Design review of a minibinder against an alphaproteobacterial response regulator

The starting design is a 65-residue minibinder that lays its first and third helices against a mostly helical patch of a response regulator from Alphaproteobacteria. All structures and binding outcomes here are computed rather than measured.

Target sequence, possibly one domain of the protein: MSILNGQRILVLEEQPSIGRLLLDMLEAMNCRVIGPATRIPEAFALLVEHDVDAAILDVKIEGQPSLPIAEELLRRGIPWAFASANETDDLAHRYEDVPIITKPFSSDHIGNVLRSLLARNRS

Starting binder sequence: MSESEEERNERAIALLIAIIKENPEATEEEVERRMKEMGLYDPDIAEIIRAIFEVRRKRRERKRQ

Predicted starting complex, target first:
Amino acid sequence: MSILNGQRILVLEEQPSIGRLLLDMLEAMNCRVIGPATRIPEAFALLVEHDVDAAILDVKIEGQPSLPIAEELLRRGIPWAFASANETDDLAHRYEDVPIITKPFSSDHIGNVLRSLLARNRS
Amino acid sequence: MSESEEERNERAIALLIAIIKENPEATEEEVERRMKEMGLYDPDIAEIIRAIFEVRRKRRERKRQ
Repeated sequence: MSILNGQRILVLEEQPSIGRLLLDMLEAMNCRVIGPATRIPEAFALLVEHDVDAAILDVKIEGQPSLPIAEELLRRGIPWAFASANETDDLAHRYEDVPIITKPFSSDHIGNVLRSLLARNRS
Repeated sequence: MSESEEERNERAIALLIAIIKENPEATEEEVERRMKEMGLYDPDIAEIIRAIFEVRRKRRERKRQ
């Protein structure tokens, strides 16, 4: 809980109802949500215009990989996790240290992944 | 042999961010013009540019209220 307190989490999730669920979970952990964005251009604009500590990205939005956002997060040194309805090997090969959170979400899993991501950046 | 789509997107995104950082007061039209001059303007980049200025517009409107 303490490491997550006040952290700014960018969320890119195509389905608004799933994005709202994730927002509610994150706020319960005392995180500040940037978004949720439902489209890649919106997520990009939010990343450009706000300070972000970590992100949770759908692997694909409208059938398109969310790689442009992931590449910018990498460039900025911002950690992230991918969310997926199923496991996918393509992104695992490209970003081996990036966790994949399988939908449907659990609060415990989200919290554990975020704590792990944020602990790496603080060291 | 041409640049991969991924490589071009990376260059376009880097340029867009550099323009925004260099001149935070740049207008949407100026950003679009500079991207076109470098051959890095396409529909996907156009959507990102529009989204950036929509975020800025909404922030200004909230600040006035």

On binder helix 1, I13 and I17 rest on the target's F44, reaching target P68 and E72 respectively. On helix 3, binder I48, A51, I52 and V55 cover a strip formed by target P41, F44, A45 and E49. Salt bridges flank that strip, with binder E47 pairing with target R39, and binder R56 and R59 with target E49.

The first candidate is E10L, on helix 1, where the binder's glutamate lies near the like-charged E71 of the target. Predicted binding strength is higher than for the starting design. The leucine packs against target P68 and E71, and binder I17 picks up target V48. Trading charge repulsion for nonpolar contact probably explains the gain, and this variant becomes the current lead.

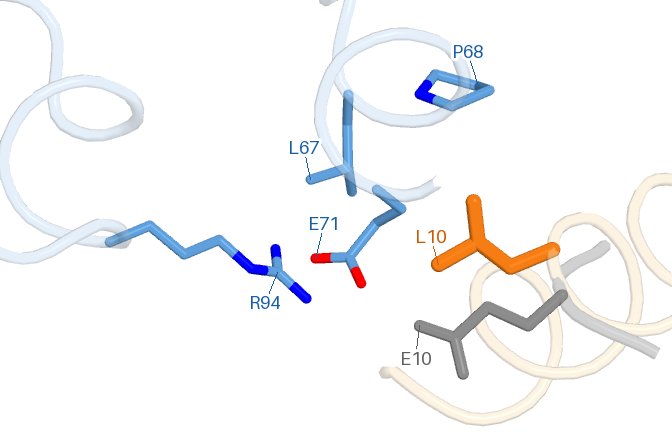
E10L beside target L67, P68, E71 and R94, with the old side chain gray, the new one orange and target residues blue. Here and below, any dashes link polar atoms that lie close in one sampled model; the description keeps to bonds found in a majority of the models.

I48F changes a helix 3 isoleucine that rests on target P41 and F44. Against the current lead, the predicted outcome is a gain. The phenylalanine keeps those contacts and extends to target I40 and P68, although binder I17 lets go of target V48. The larger ring appears to fill this hydrophobic patch more completely, and the mutation is carried forward.

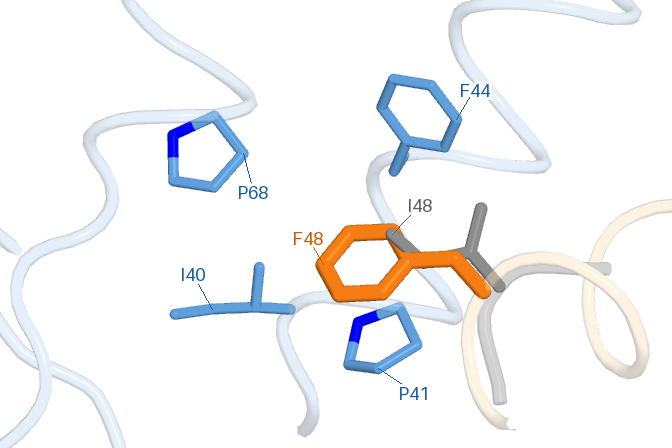
I48F with target I40, P41, F44 and P68.

E6T and L10Y come together on helix 1. In the current lead, E6 touches target L67, and L10 touches target L67 and P68. The model suggests that the pair leaves affinity lower than before. The threonine makes no consistent contact and the tyrosine only grazes target E71. Lost packing is the likely cost, though it cannot be assigned to either mutation alone. Neither is kept.

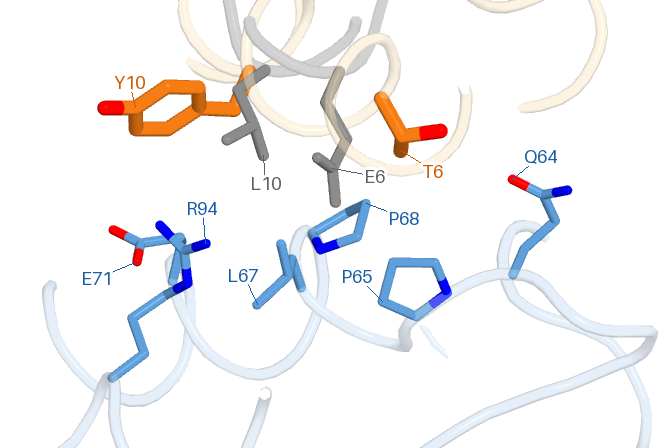
E6T and L10Y near target L67, P68, E71 and R94.

E47Y replaces the helix 3 glutamate that pairs with target R39 and lies against target P41. It sharply diminishes predicted affinity and is dropped. The model cannot place this binder with confidence, so there are no new contacts to read. Tyrosine lacks the charge to form the salt bridge, which plausibly anchors this end of the helix.

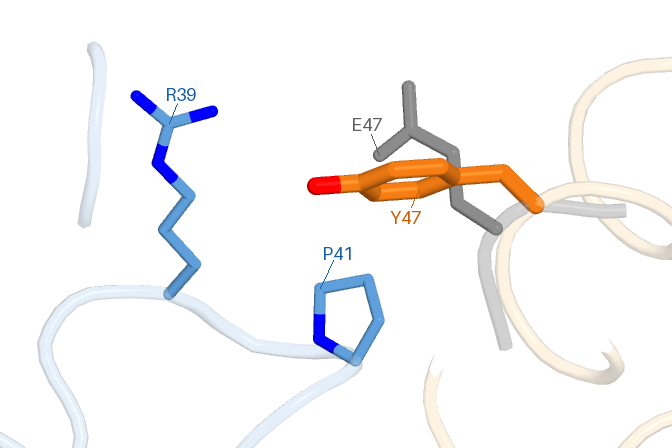
E47Y with target R39 and P41.

E6I alters only the helix 1 glutamate that leans on target L67. The modelled interaction keeps about the strength of the current lead. The isoleucine just brushes target P65 and L67, suggesting that this peripheral position offers a hydrophobic side chain little to bury. E6 stays.

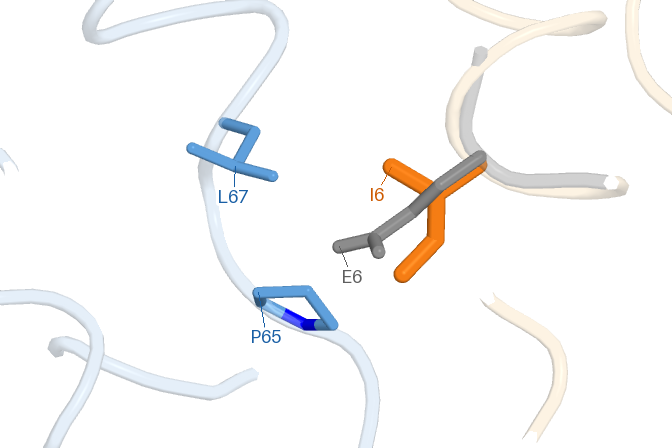
E6I with target P65 and L67.

F48V swaps out the binder ring that spans target I40, P41, F44 and P68. Predicted binding strength is far lower than for the current lead. Valine reaches only target P41 and F44, and a restored contact between binder I17 and target V48 does not compensate. Phenylalanine thus outperforms both isoleucine and valine, probably because it covers more of the patch, and it is retained.

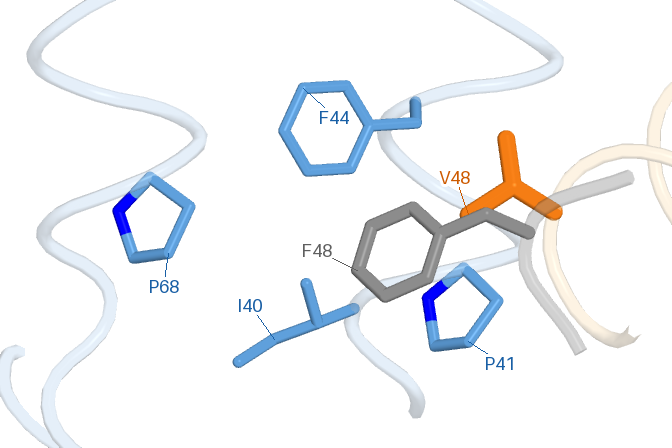
F48V with target I40, P41, F44 and P68.

R59Y changes a helix 3 arginine that hydrogen bonds to the backbone of target E49 and rests on target H50. The computed outcome, relative to the current lead, is a loss. Tyrosine keeps the H50 contact but not the hydrogen bond. Losing that bond, along with a positive charge near an acidic residue, is the likely reason, and the mutation is set aside.

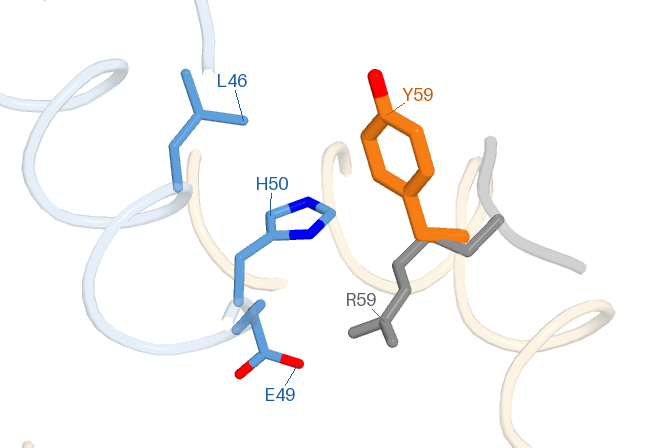
R59Y with target L46, E49 and H50.

A51H is at the helix 3 alanine that sits against target P41. The model suggests that it leaves affinity much lower than before. No reliable bound arrangement emerges, and the alanine is kept. One reasonable inference is that the helix approaches the target too closely here to admit a histidine ring.

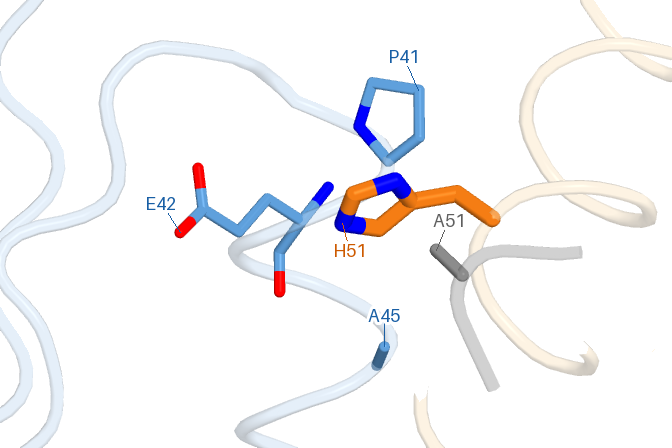
A51H with target P41, E42 and A45.

R59I returns to the binder arginine that engages the target's E49 backbone and H50. It greatly diminishes expected affinity. The binder shifts, putting I59 on target A45 and L46, I52 on target P41, V55 on target E42 and R60 on target E49. Meanwhile binder E47 loses target R39 and P41, and binder F48 loses target P68. Without a polar tip at 59 the helix seems to slip out of register, and the new packing does not make up for it. The current lead stands.

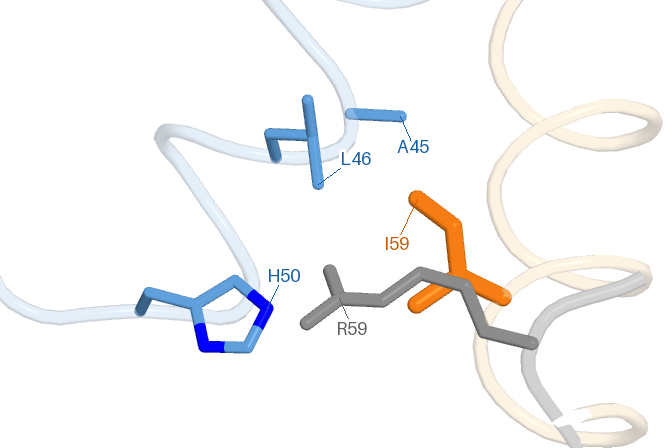
R59I with target A45, L46 and H50, the old binder laid onto the new pose.

I20L changes a helix 1 isoleucine that only skims target E49. The modelled interaction is about as strong as the current lead's. The leucine has no lasting contact with the target, so the position probably contributes little with either side chain. It is not adopted.

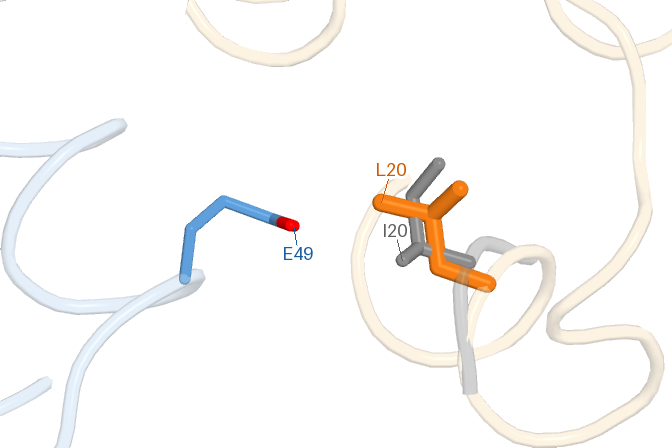
I20L with target E49.

I52V and R59K are combined on helix 3. I52 lies on target F44, A45 and E49, while R59 holds the target's E49 backbone and H50. Predicted binding strength is higher than for the current lead. Both new residues keep their predecessors' contacts, and binder L16 now reaches target F44. Slightly smaller side chains of the same character may let the helices settle closer, but neither mutation can be credited separately. Both are carried forward.

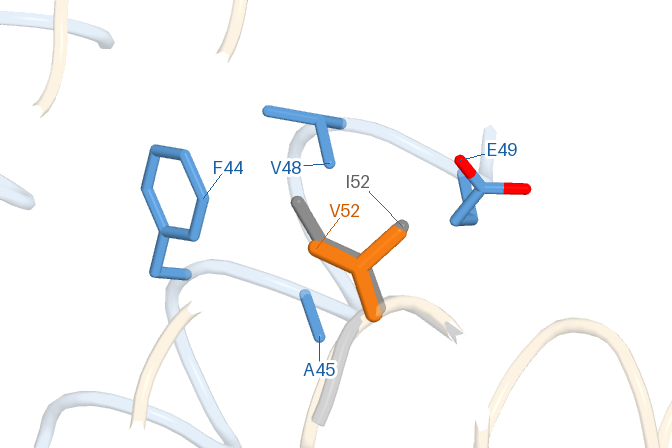
I52V, one mutation of the pair, with target F44, A45, V48 and E49.

K59H replaces the binder lysine that now bonds to the backbone of target E49 and touches target H50. The predicted outcome against the current lead is a large loss. The variant's placement is uncertain, and the lysine stays. Histidine is shorter and mostly neutral, so, as with tyrosine and isoleucine, the missing feature is probably a long, flexible, positively charged side chain.

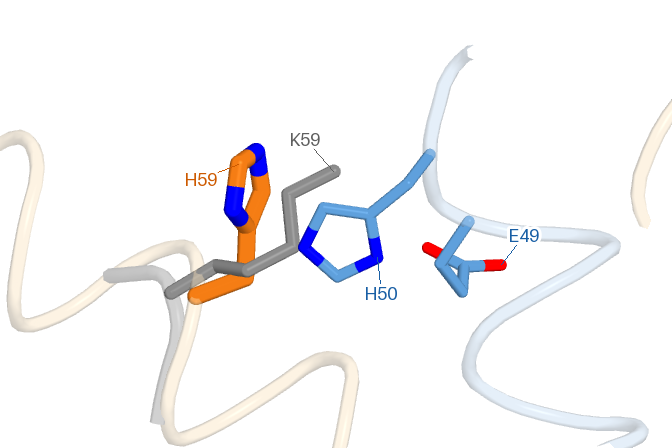
K59H with target E49 and H50, the variant laid onto the earlier design's pose.

E47M and A51E alter two helix 3 residues that touch target P41, the first also pairing with target R39. The model suggests that they leave affinity far lower than before. It finds no dependable pose, and both are discarded. Methionine removes the salt bridge, and glutamate adds bulk and charge at a close approach. Either could be responsible, given the earlier results at these positions.

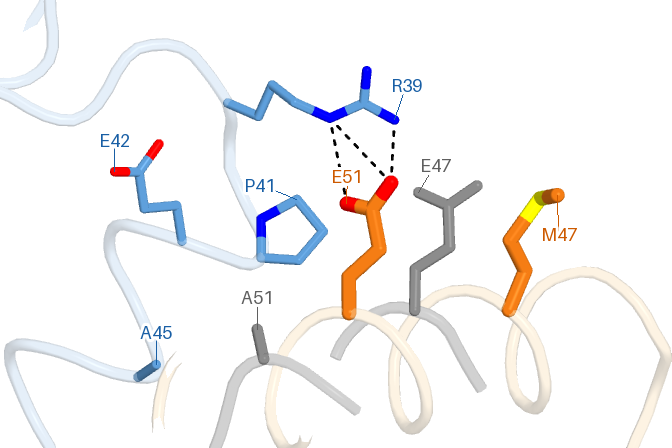
E47M and A51E with target R39, P41, E42 and A45.

I13L changes the helix 1 isoleucine lying on target F44 and P68. It enhances predicted affinity and joins the current lead. The leucine touches the same residues, so the contacts do not explain the gain. A subtly better fit, or leucine's greater preference for helices, may contribute.

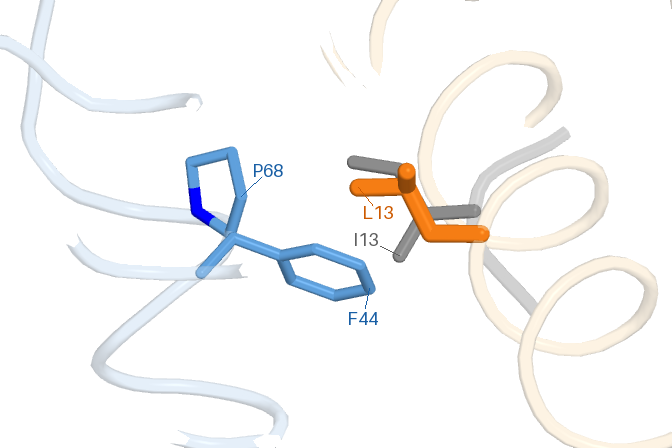
I13L with target F44 and P68.

V52D and R56E are made together on helix 3. V52 covers target F44, A45 and E49, and R56 both packs against and forms a salt bridge with target E49. The modelled interaction loses much of its strength against the current lead. No trustworthy pose is found, and neither mutation is kept. The pair puts a charge onto nonpolar surface and likely turns attraction to E49 into repulsion, though their separate effects are unknown.

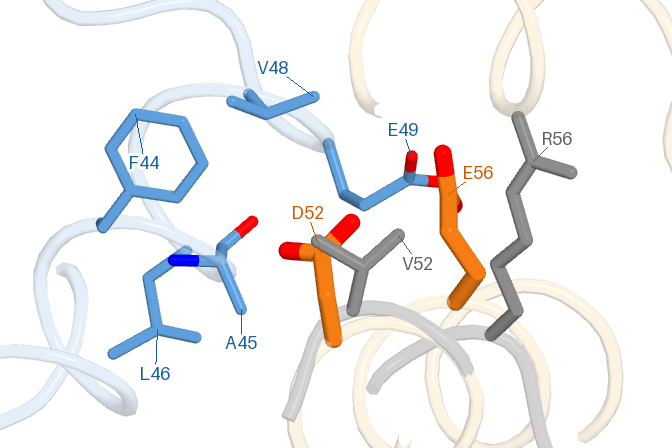
V52D and R56E with target F44, A45 and E49, the variant laid onto the earlier design's pose.

K21E reverses the charge of a helix 1 lysine that has no regular partner on the target. Predicted binding strength is roughly level with the current lead. The glutamate forms a salt bridge with target R75, and binder I20 gains contact with target V48. An exposed ion pair may barely repay the cost of displacing water, and the mutation is not adopted.

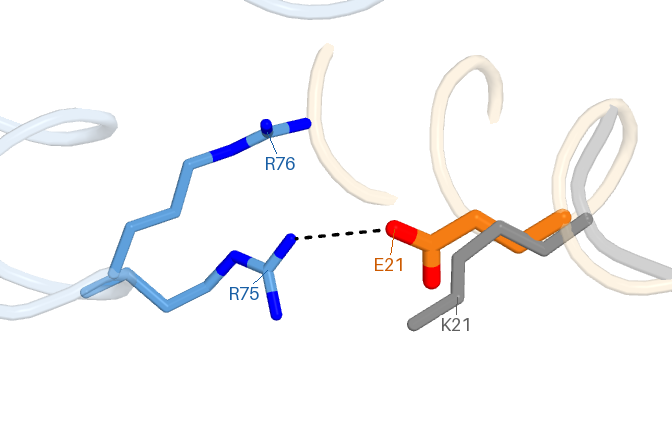
K21E with target R75 and R76.

The best design overall carries E10L, I13L, I48F, I52V and R59K. It is predicted to bind far better than the starting design, and its interface is modelled with confidence.

Final binder sequence: MSESEEERNLRALALLIAIIKENPEATEEEVERRMKEMGLYDPDIAEFIRAVFEVRRKKRERKRQ

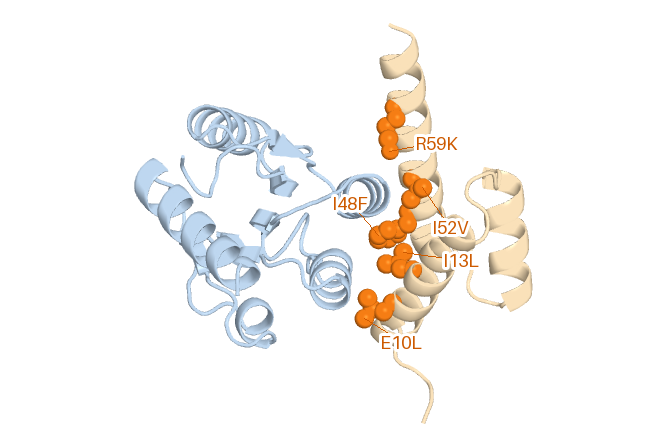
The whole final complex, with the target pale blue, the binder pale orange and the side chains that differ from the start as orange spheres.

For this target, the predictions favor a hydrophobic center over its I40, P41, F44, A45 and P68. The binder supplies this with phenylalanine at 48, leucine at 13, and aliphatic residues at 16, 17, 52 and 55. Binder position 51 is best left small against target P41, and position 10 does better with leucine than with an acid beside target E71.

On either side of that center, the predictions favor complementary charges: glutamate at binder 47 for target R39, arginine at binder 56 for target E49, and lysine or arginine at binder 59 for the same residue's backbone and side chain. They argue against shrinking 48, enlarging 51, removing the charge at 47 or 59, or making 52 and 56 acidic together. The single mutations tried at the peripheral binder positions 6, 20 and 21 make little predicted difference, even when one adds a salt bridge.